# Nanobody mutations against a Marinomonas MarR family regulator

The target was a MarR family winged helix-turn-helix transcriptional regulator from Marinomonas.

Target sequence: MPTNTSLENLFHLVHALKQQMHRHIEELGLNITAMHIRTISIINDKGSCTASEVASFLQRDKAQITRLLNALIKDDLITKENNPDDKRSQCLRLTDKGLHLLKQIKGIEKTIFKMMSNGMSEETLESFQQVTKQLTRNLTG

Starting nanobody, numbered sequentially along the chain: QVQLVESGGGLVQAGGSLRLSCAASGFSVSDYNMAWYRQAPGKEREWVAAISWDGSSKKYADSVKGRFTISRDNAKNTVYLQMNSLKPEDTAVYYCYVAYGGEYWGQGTQVTVSA

Predicted complex (target, then binder):
């Protein structure tokens, strides 16, 4: 019995998705990396957050996160604000430019999902969503 | 409602020029990067050019570099593709594209380059 076929298929799917993301990002001239995208997505999802919170979520060391956030600030994709609950710390938020870039990334994701799901019924796609959510919960607790 | 409408296609002799227009509605072209693609009969759609939201960066496929120029007019909410030194290989339907919360394509405009 080929017990690893599902994991092999999953790894191949992830690889194909990464290649499609890279291709579409390049074709739209968006000059941004996957880690930058993940970072702005986290900041957007939380509404605002500290650098320590971003580091914790990404499971990355402080030096890596500092360089990442500084690059995003330099490109005017995120900005720092005063923390209303602690004046000695700062929160991160998306700029308008960062929000527009994230909207373009979301559009690319929809393009790729449409390609990937071609010929699949709504019922199959809903089942896929529920299965992938459950698999993720099983691995992350 | 987001809509992209291409125009300016037609029949032209090799060596000639055409200017394609992509009129956008339902969003501002000044907020998003946009691109042109083309599809020749029996071939897959291929990327041609892209322009950044502020016009500061333009990219081209190798097959069109030096001959095609992408530009934007934010007041008219329109993106252009100036095509010079046209070749029979440029014959295709040309599509304008934006990714912005979804995928949006125009209807396409036919460009035919005769030998």
């Amino acid at each position: 019995m080929p017990t690893n076929t599902s994991l092999e298929n999953l790894f191949h799917l992830v690889h194909a998705l990464k290649q499609q993301m890279h291709r579409h990002i390049e074709e739209l001239g968006l000059n941004i990396t996957a880690m930058h995208i993940r970072t702005i997505s986290i900041i957007n999802d939380k509404g605002s957050c500290t650098a320590s919170e971003v580091a914790s979520f990404l499971q990355r060391d402080k030096a890596q996160i500092t360089r990442l956030l500084n690059a995003l600030i330099k490109d005017d994709l995120i900005t720092k604000e005063n923390n209303p609950d602690d004046k000695r710390s700062q929160c991160l938020r998306l700029t308008d430019k960062g929000l527009h870039l994230l909207k373009q990334i979301k559009g690319i994701e929809k393009t790729i999902f449409k390609m990937m799901s071609n010929g699949m019924s709504e019922e199959t796609l809903e089942s896929f969503q529920q299965v992938t959510k459950q698999l993720t919960r099983n691995l992350t607790g | 409602q987001v809509q992209l409408v291409e125009s300016g296609g037609g029949l032209v002799q090799a060596g000639g020029s055409l200017r394609l227009s992509c009129a956008a509605s339902g969003f501002s072209v000044s907020d998003y990067n946009m691109a042109w693609y083309r599809q020749a009969p029996g071939k897959e759609r291929e990327w041609v050019a892209a322009i950044s939201w502020d016009g500061s960066s333009k990219k081209y496929a190798d097959s069109v570099k030096g001959r095609f120029t992408i530009s934007r007019d934010n007041a008219k909410n329109t993106v252009y593709l100036q095509m010079n030194s046209l070749k029979p290989e440029d014959t295709a339907v040309y599509y304008c594209y934006v990714a912005y919360g979804g995928e949006y394509w125009g209807q396409g405009t036919q460009v035919t380059v005769s030998a």

All structures and effects described here came from computer prediction, and none was confirmed by experiment.

## Candidate 1: Asn33Phe

In the binder's CDR1, Asn33 hydrogen-bonded to the backbone of target Leu28 and Gly29 and lay against Leu28 and Leu30, while its own backbone bonded to target Gln104. With phenylalanine in its place, predicted affinity fell sharply, and the starting design remained the running best.

No reliable binding pose emerged. Phenylalanine cannot hydrogen-bond through its side chain, which probably left the target's exposed loop backbone without a partner.

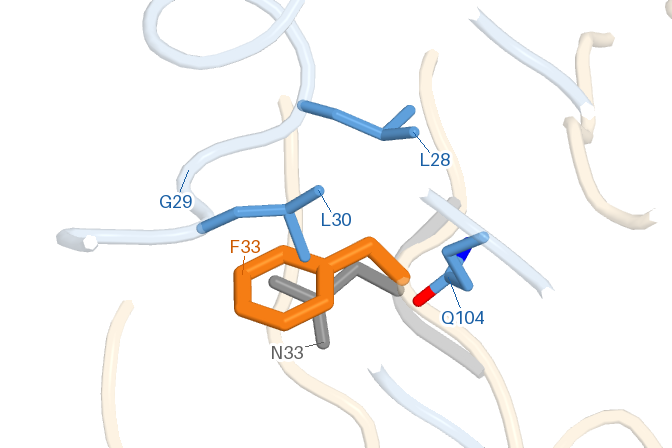
Asn33Phe laid onto the earlier pose, with the old side chain in gray, the new one in orange, and target Leu28, Gly29, Leu30 and Gln104 in blue. These views use one predicted model apiece and draw its polar contacts as dashes; the text goes by what most predictions agree on, which may be fewer bonds.

## Candidate 2: Tyr32Asn

The neighboring binder residue, Tyr32, rested on His100, Lys103 and Gln104 of a target helix. Changing it to asparagine was predicted to weaken binding greatly, so the mutation was dropped.

The complex could not be modelled with confidence. A short, polar amide probably could not replace the broad surface of the aromatic ring.

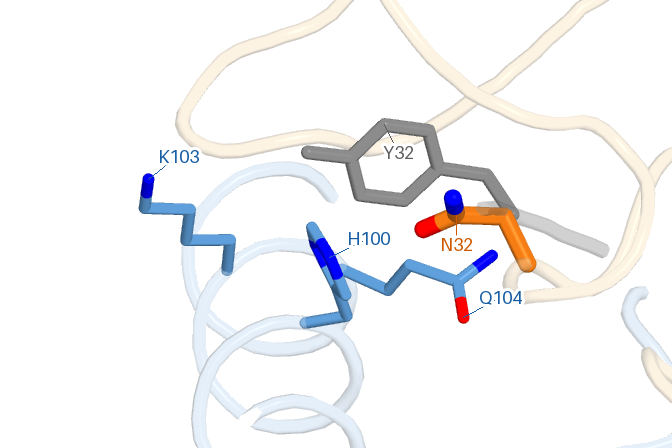
Tyr32Asn with target His100, Lys103 and Gln104.

## Candidate 3: Asp31His

Asp31, also in the binder's CDR1, touched target His100. Predicted affinity rose with histidine here, and this candidate became the running best.

His31 touched the same target residue, while binder Trp53 lost its contact with target Lys97. These contacts do not explain the gain.

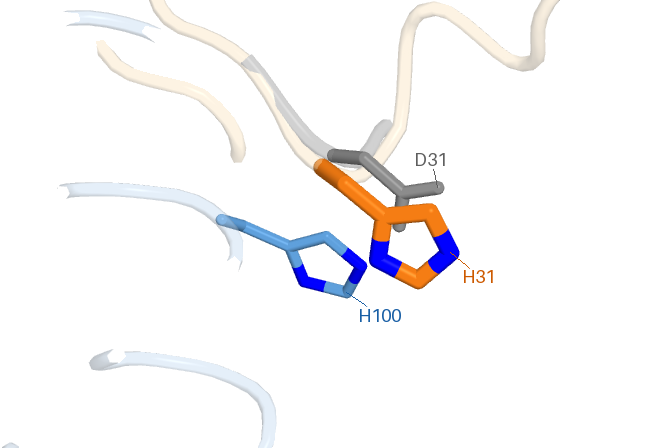
Asp31His with target His100.

## Candidate 4: Asn33Leu and Ala99Val

Binder Asn33 held the target's Leu28–Leu30 loop. Ala99, in CDR3, sat against target Gln104, Gly107 and Ile108 and made a backbone hydrogen bond to Gln104. Together the mutations caused a steep fall in predicted affinity, and neither was kept.

There was no trustworthy pose to inspect. Leucine is close to asparagine in size but lacks its polar amide, which may have been enough to cause the loss. Valine's share could not be separated.

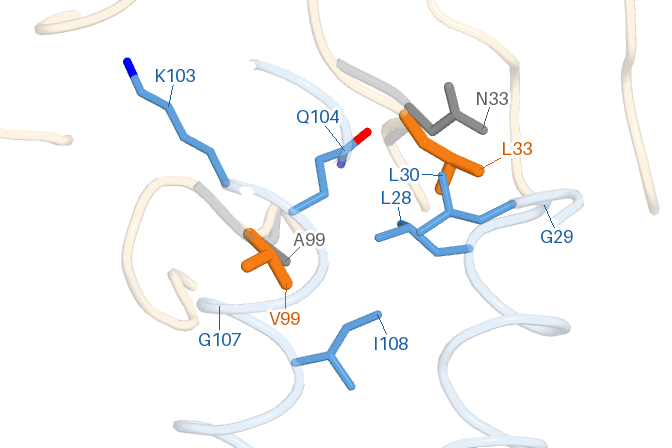
Asn33Leu and Ala99Val laid onto the earlier pose, with target Leu28, Gly29, Leu30, Gln104, Gly107 and Ile108.

## Candidate 5: His31Thr and Asn33Ala

These CDR1 mutations replaced His31, which leaned on target His100, and Asn33, which bonded to the target's loop backbone. The pair was predicted to weaken binding severely and was discarded.

The binder's placement became uncertain. Alanine is too small to crowd the loop, so missing hydrogen bonds offered a likelier explanation than excess bulk, although threonine may also have contributed.

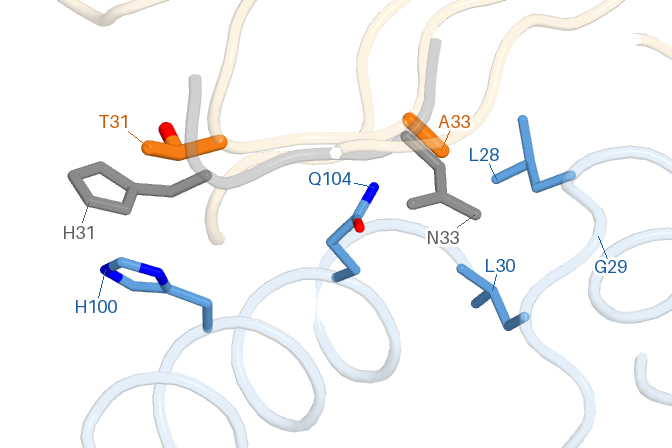
His31Thr and Asn33Ala with target Leu28, Gly29, Leu30, His100 and Gln104.

## Candidate 6: Tyr32Arg and Tyr97Arg

In the running best, Tyr32 covered target His100 and Gln104, while Tyr97 in CDR3 lay on target Leu28 and hydrogen-bonded to Thr111. With arginine at both positions, predicted affinity fell a long way, and both tyrosines stayed.

No dependable complex was predicted. Flexible, positively charged side chains were plausibly poor substitutes for flat rings beside a lysine-rich target helix, but neither mutation could be blamed individually.

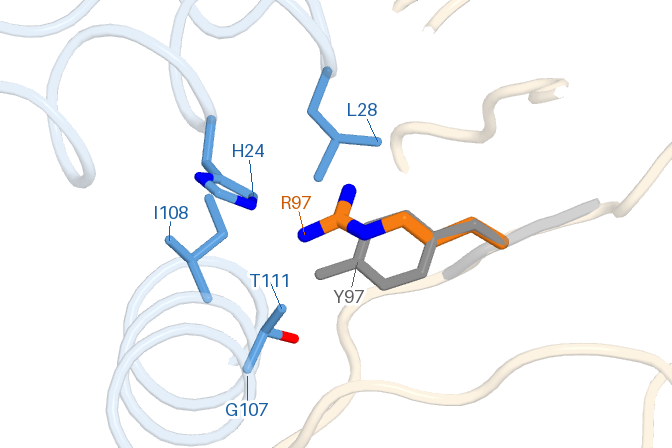
Tyr97Arg laid onto the earlier pose, with target His24, Leu28, Gly107, Ile108 and Thr111.

## Candidate 7: Asn33Arg

This candidate changed only binder Asn33, the partner of the backbone at target Leu28 and Gly29. Arginine was predicted to weaken binding drastically and was not retained.

The prediction did not settle on a credible pose. Arginine can donate hydrogen bonds, but it is much longer than asparagine, suggesting that the polar group also had to sit at the right distance.

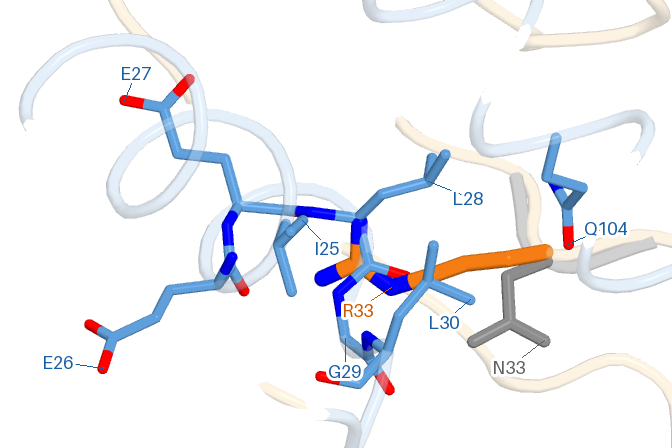
Asn33Arg laid onto the earlier pose, with target Glu27, Leu28, Gly29, Leu30 and Gln104.

## Candidate 8: Tyr32Phe

Here the binder's Tyr32 lost its hydroxyl but kept the ring that lay on target His100 and Gln104. Predicted affinity held roughly steady, and the running best was unchanged.

Phe32 touched both residues as well as target Lys103. Elsewhere, binder Ala99 lost its backbone bond to Gln104, and binder Tyr100 lost contact with Lys103. Set beside the asparagine result, this suggested that the ring mattered much more than the hydroxyl.

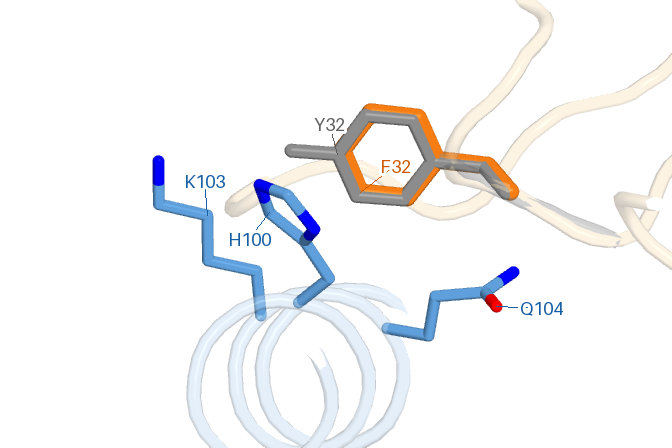
Tyr32Phe with target His100, Lys103 and Gln104.

## Candidate 9: Tyr100Ile and Gly102Asp

In the binder's CDR3, Tyr100 rested on target Lys103, and Gly102 only grazed target Gly107 and Lys110. The two mutations were predicted to strengthen binding, and both joined His31 in the running best.

Ile100 kept the Lys103 contact, while Asp102 lay against target Lys110 and formed a salt bridge with Lys114. Binder Trp53 regained target Lys97, and binder Gly101 lost a backbone hydrogen bond to Lys110. The new charge pair was a plausible source of the gain, though neither mutation was tested alone.

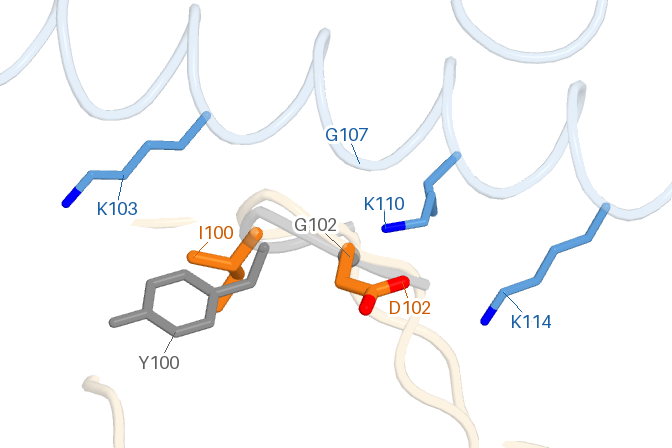
Tyr100Ile and Gly102Asp with target Lys103, Gly107, Lys110 and Lys114.

## Candidate 10: Gly101Glu

Binder Gly101 was linked to target Lys103 by a hydrogen bond between their backbones. Glutamate left predicted affinity about where it was, so glycine stayed.

Glu101 preserved that bond and added packing against Lys103, but formed no salt bridge. The position apparently had room for a side chain, yet placing an acid near a lysine was not enough to help.

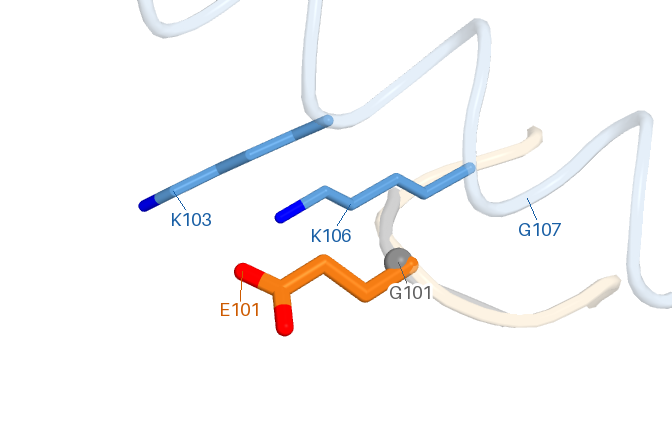
Gly101Glu with target Lys103, Lys106 and Gly107.

## Candidate 11: His31Ser and Trp53Tyr

Binder His31 contacted target His100, and Trp53 in CDR2 lay against target Lys97. Exchanging them for serine and tyrosine made little difference to predicted affinity, and the running best stood.

Ser31 scarcely reached His100, whereas Tyr53 maintained the Lys97 contact. Unless the two effects cancelled, both positions seemed tolerant. The earlier gain at position 31 may therefore have owed more to removing aspartate than to adding histidine.

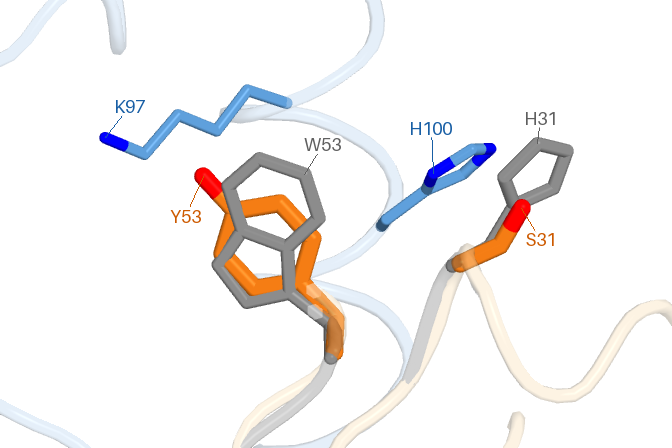
His31Ser and Trp53Tyr with target Lys97 and His100.

## Candidate 12: Gly101Ser and Glu103Lys

Binder Gly101 bonded to the backbone of target Lys103. Binder Glu103 lay against target Thr111 and Lys114, hydrogen-bonding to the threonine and forming a salt bridge with the lysine. Predicted affinity fell heavily with this pair, and it was set aside.

No convincing pose remained. Since position 101 had accepted the larger glutamate, the charge reversal was the likelier cause: it would have turned attraction to Lys114 into repulsion.

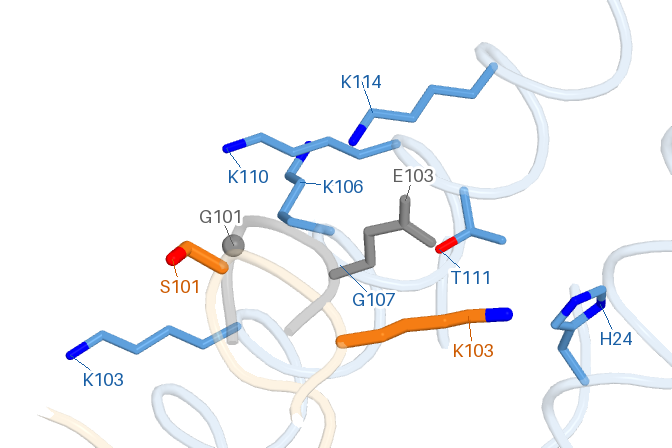
Gly101Ser and Glu103Lys with target Lys103, Lys110, Thr111 and Lys114.

## Candidate 13: Asn33Tyr

Tyrosine offered a hydroxyl in place of the amide that binder Asn33 presented to the backbone of target Leu28 and Gly29. The result was a large fall in predicted affinity, and asparagine was retained.

The binding mode could not be predicted reliably. A hydroxyl at the far end of a rigid ring probably could not reproduce asparagine's short-range bonds.

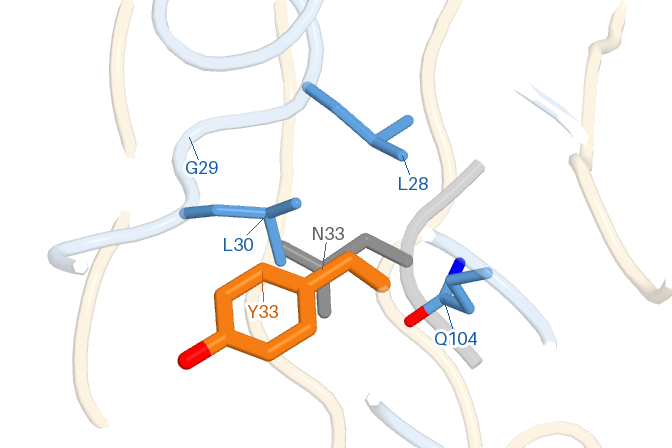
Asn33Tyr with target Leu28, Gly29, Leu30 and Gln104.

## Candidate 14: Tyr32Asn and Ile100Val

Binder Tyr32 lay across target His100 and Gln104, and binder Ile100 touched target Lys103. Shortening both side chains was predicted to weaken binding substantially, so neither mutation went forward.

The modelled placement was again unreliable. Tyr32Asn alone had done similar damage in the starting design, so this candidate revealed little about valine.

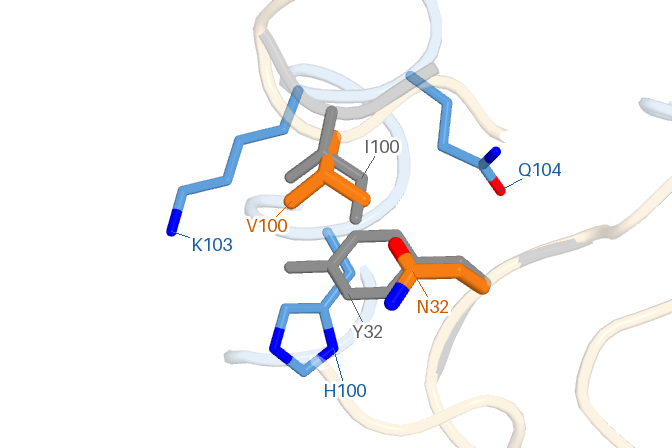
Tyr32Asn and Ile100Val laid onto the earlier pose, with target His100, Lys103 and Gln104.

## Candidate 15: Ala99Pro and Gly101Asp

Binder Ala99 sat against target Gln104 and Gly107, with a backbone hydrogen bond to Gln104, while Gly101 bonded to the backbone of target Lys103. With proline and aspartate in place, predicted affinity rose, making this the running best.

Pro99 kept alanine's contacts and also reached target Leu28 and Ile108. Asp101 retained the backbone bond and lay against Lys103. Proline may have filled a hydrophobic gap and stiffened CDR3. The neutral result with Glu101 pointed the same way, but did not exclude a contribution from aspartate.

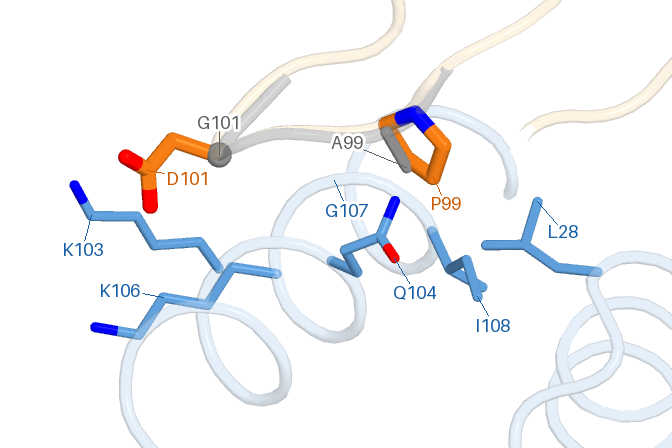
Ala99Pro and Gly101Asp with target Leu28, Lys103, Gln104, Gly107 and Ile108.

## Candidate 16: Tyr32Arg and Asp102Tyr

Binder Tyr32 rested on target His100 and Gln104, and binder Asp102 formed a salt bridge with target Lys114. Replacing both was predicted to weaken binding sharply, leaving the running best as it was.

No well-supported pose was found. The candidate gave up both the ring at position 32 and the charge at 102, and either loss could have contributed.

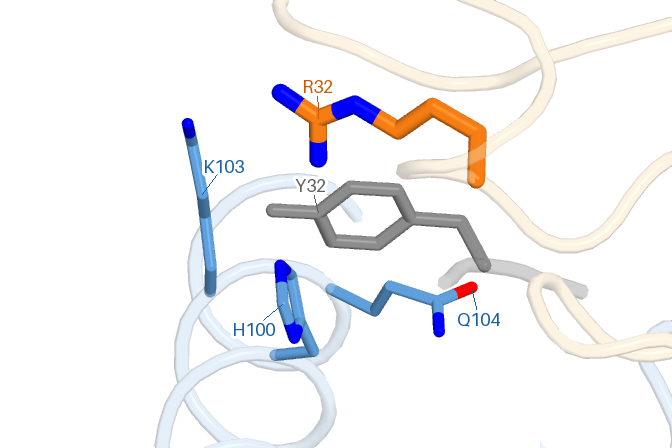
Tyr32Arg with target His100, Lys103 and Gln104.

## The final design and what the target favors

The best design overall was candidate 15, carrying Asp31His, Ala99Pro, Tyr100Ile, Gly101Asp and Gly102Asp. Its interface was modelled with confidence, and its predicted affinity was far above that of the starting design.

Final sequence: QVQLVESGGGLVQAGGSLRLSCAASGFSVSHYNMAWYRQAPGKEREWVAAISWDGSSKKYADSVKGRFTISRDNAKNTVYLQMNSLKPEDTAVYYCYVPIDDEYWGQGTQVTVSA

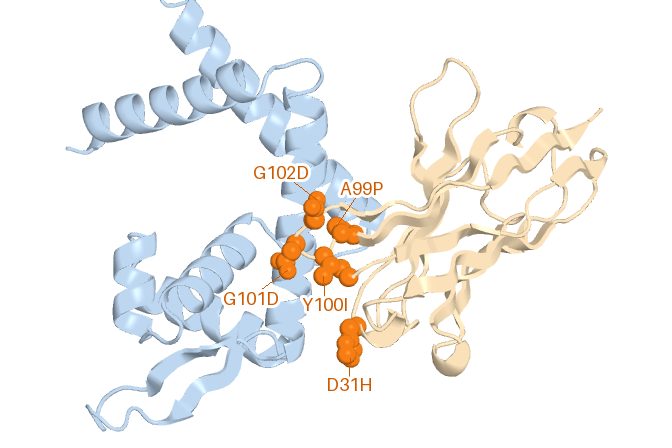
The final complex, with the target in pale blue, the binder in pale orange and the side chains that differ from the start as orange spheres.

The predictions favored two CDR1 features most clearly: asparagine at binder position 33, bonding to the backbone of target Leu28 and Gly29, and an aromatic ring at 32, covering target His100 and Gln104. Every candidate that removed either had much lower predicted affinity. Positions 31 and 53 appeared more forgiving, although histidine was preferred to aspartate at 31.

In CDR3, the favored combination placed proline at 99 against target Leu28 and Ile108, isoleucine at 100 and aspartate at 101 beside target Lys103, and acidic residues at 102 and 103 facing target Lys114. These preferences came from paired mutations, so individual contributions remained uncertain.

Binder Tyr97, which spanned target Leu28 and Thr111, was never changed alone. Tyr37 and Trp47 against target Glu27, Ala50 against Leu28, and Lys59 paired with Glu26 also formed part of the interface but were never varied.

The predictions argued against replacing Asn33 or losing the ring at 32 and, more tentatively, against putting positive charge at binder positions 97 or 103, next to the target's lysine-rich helix.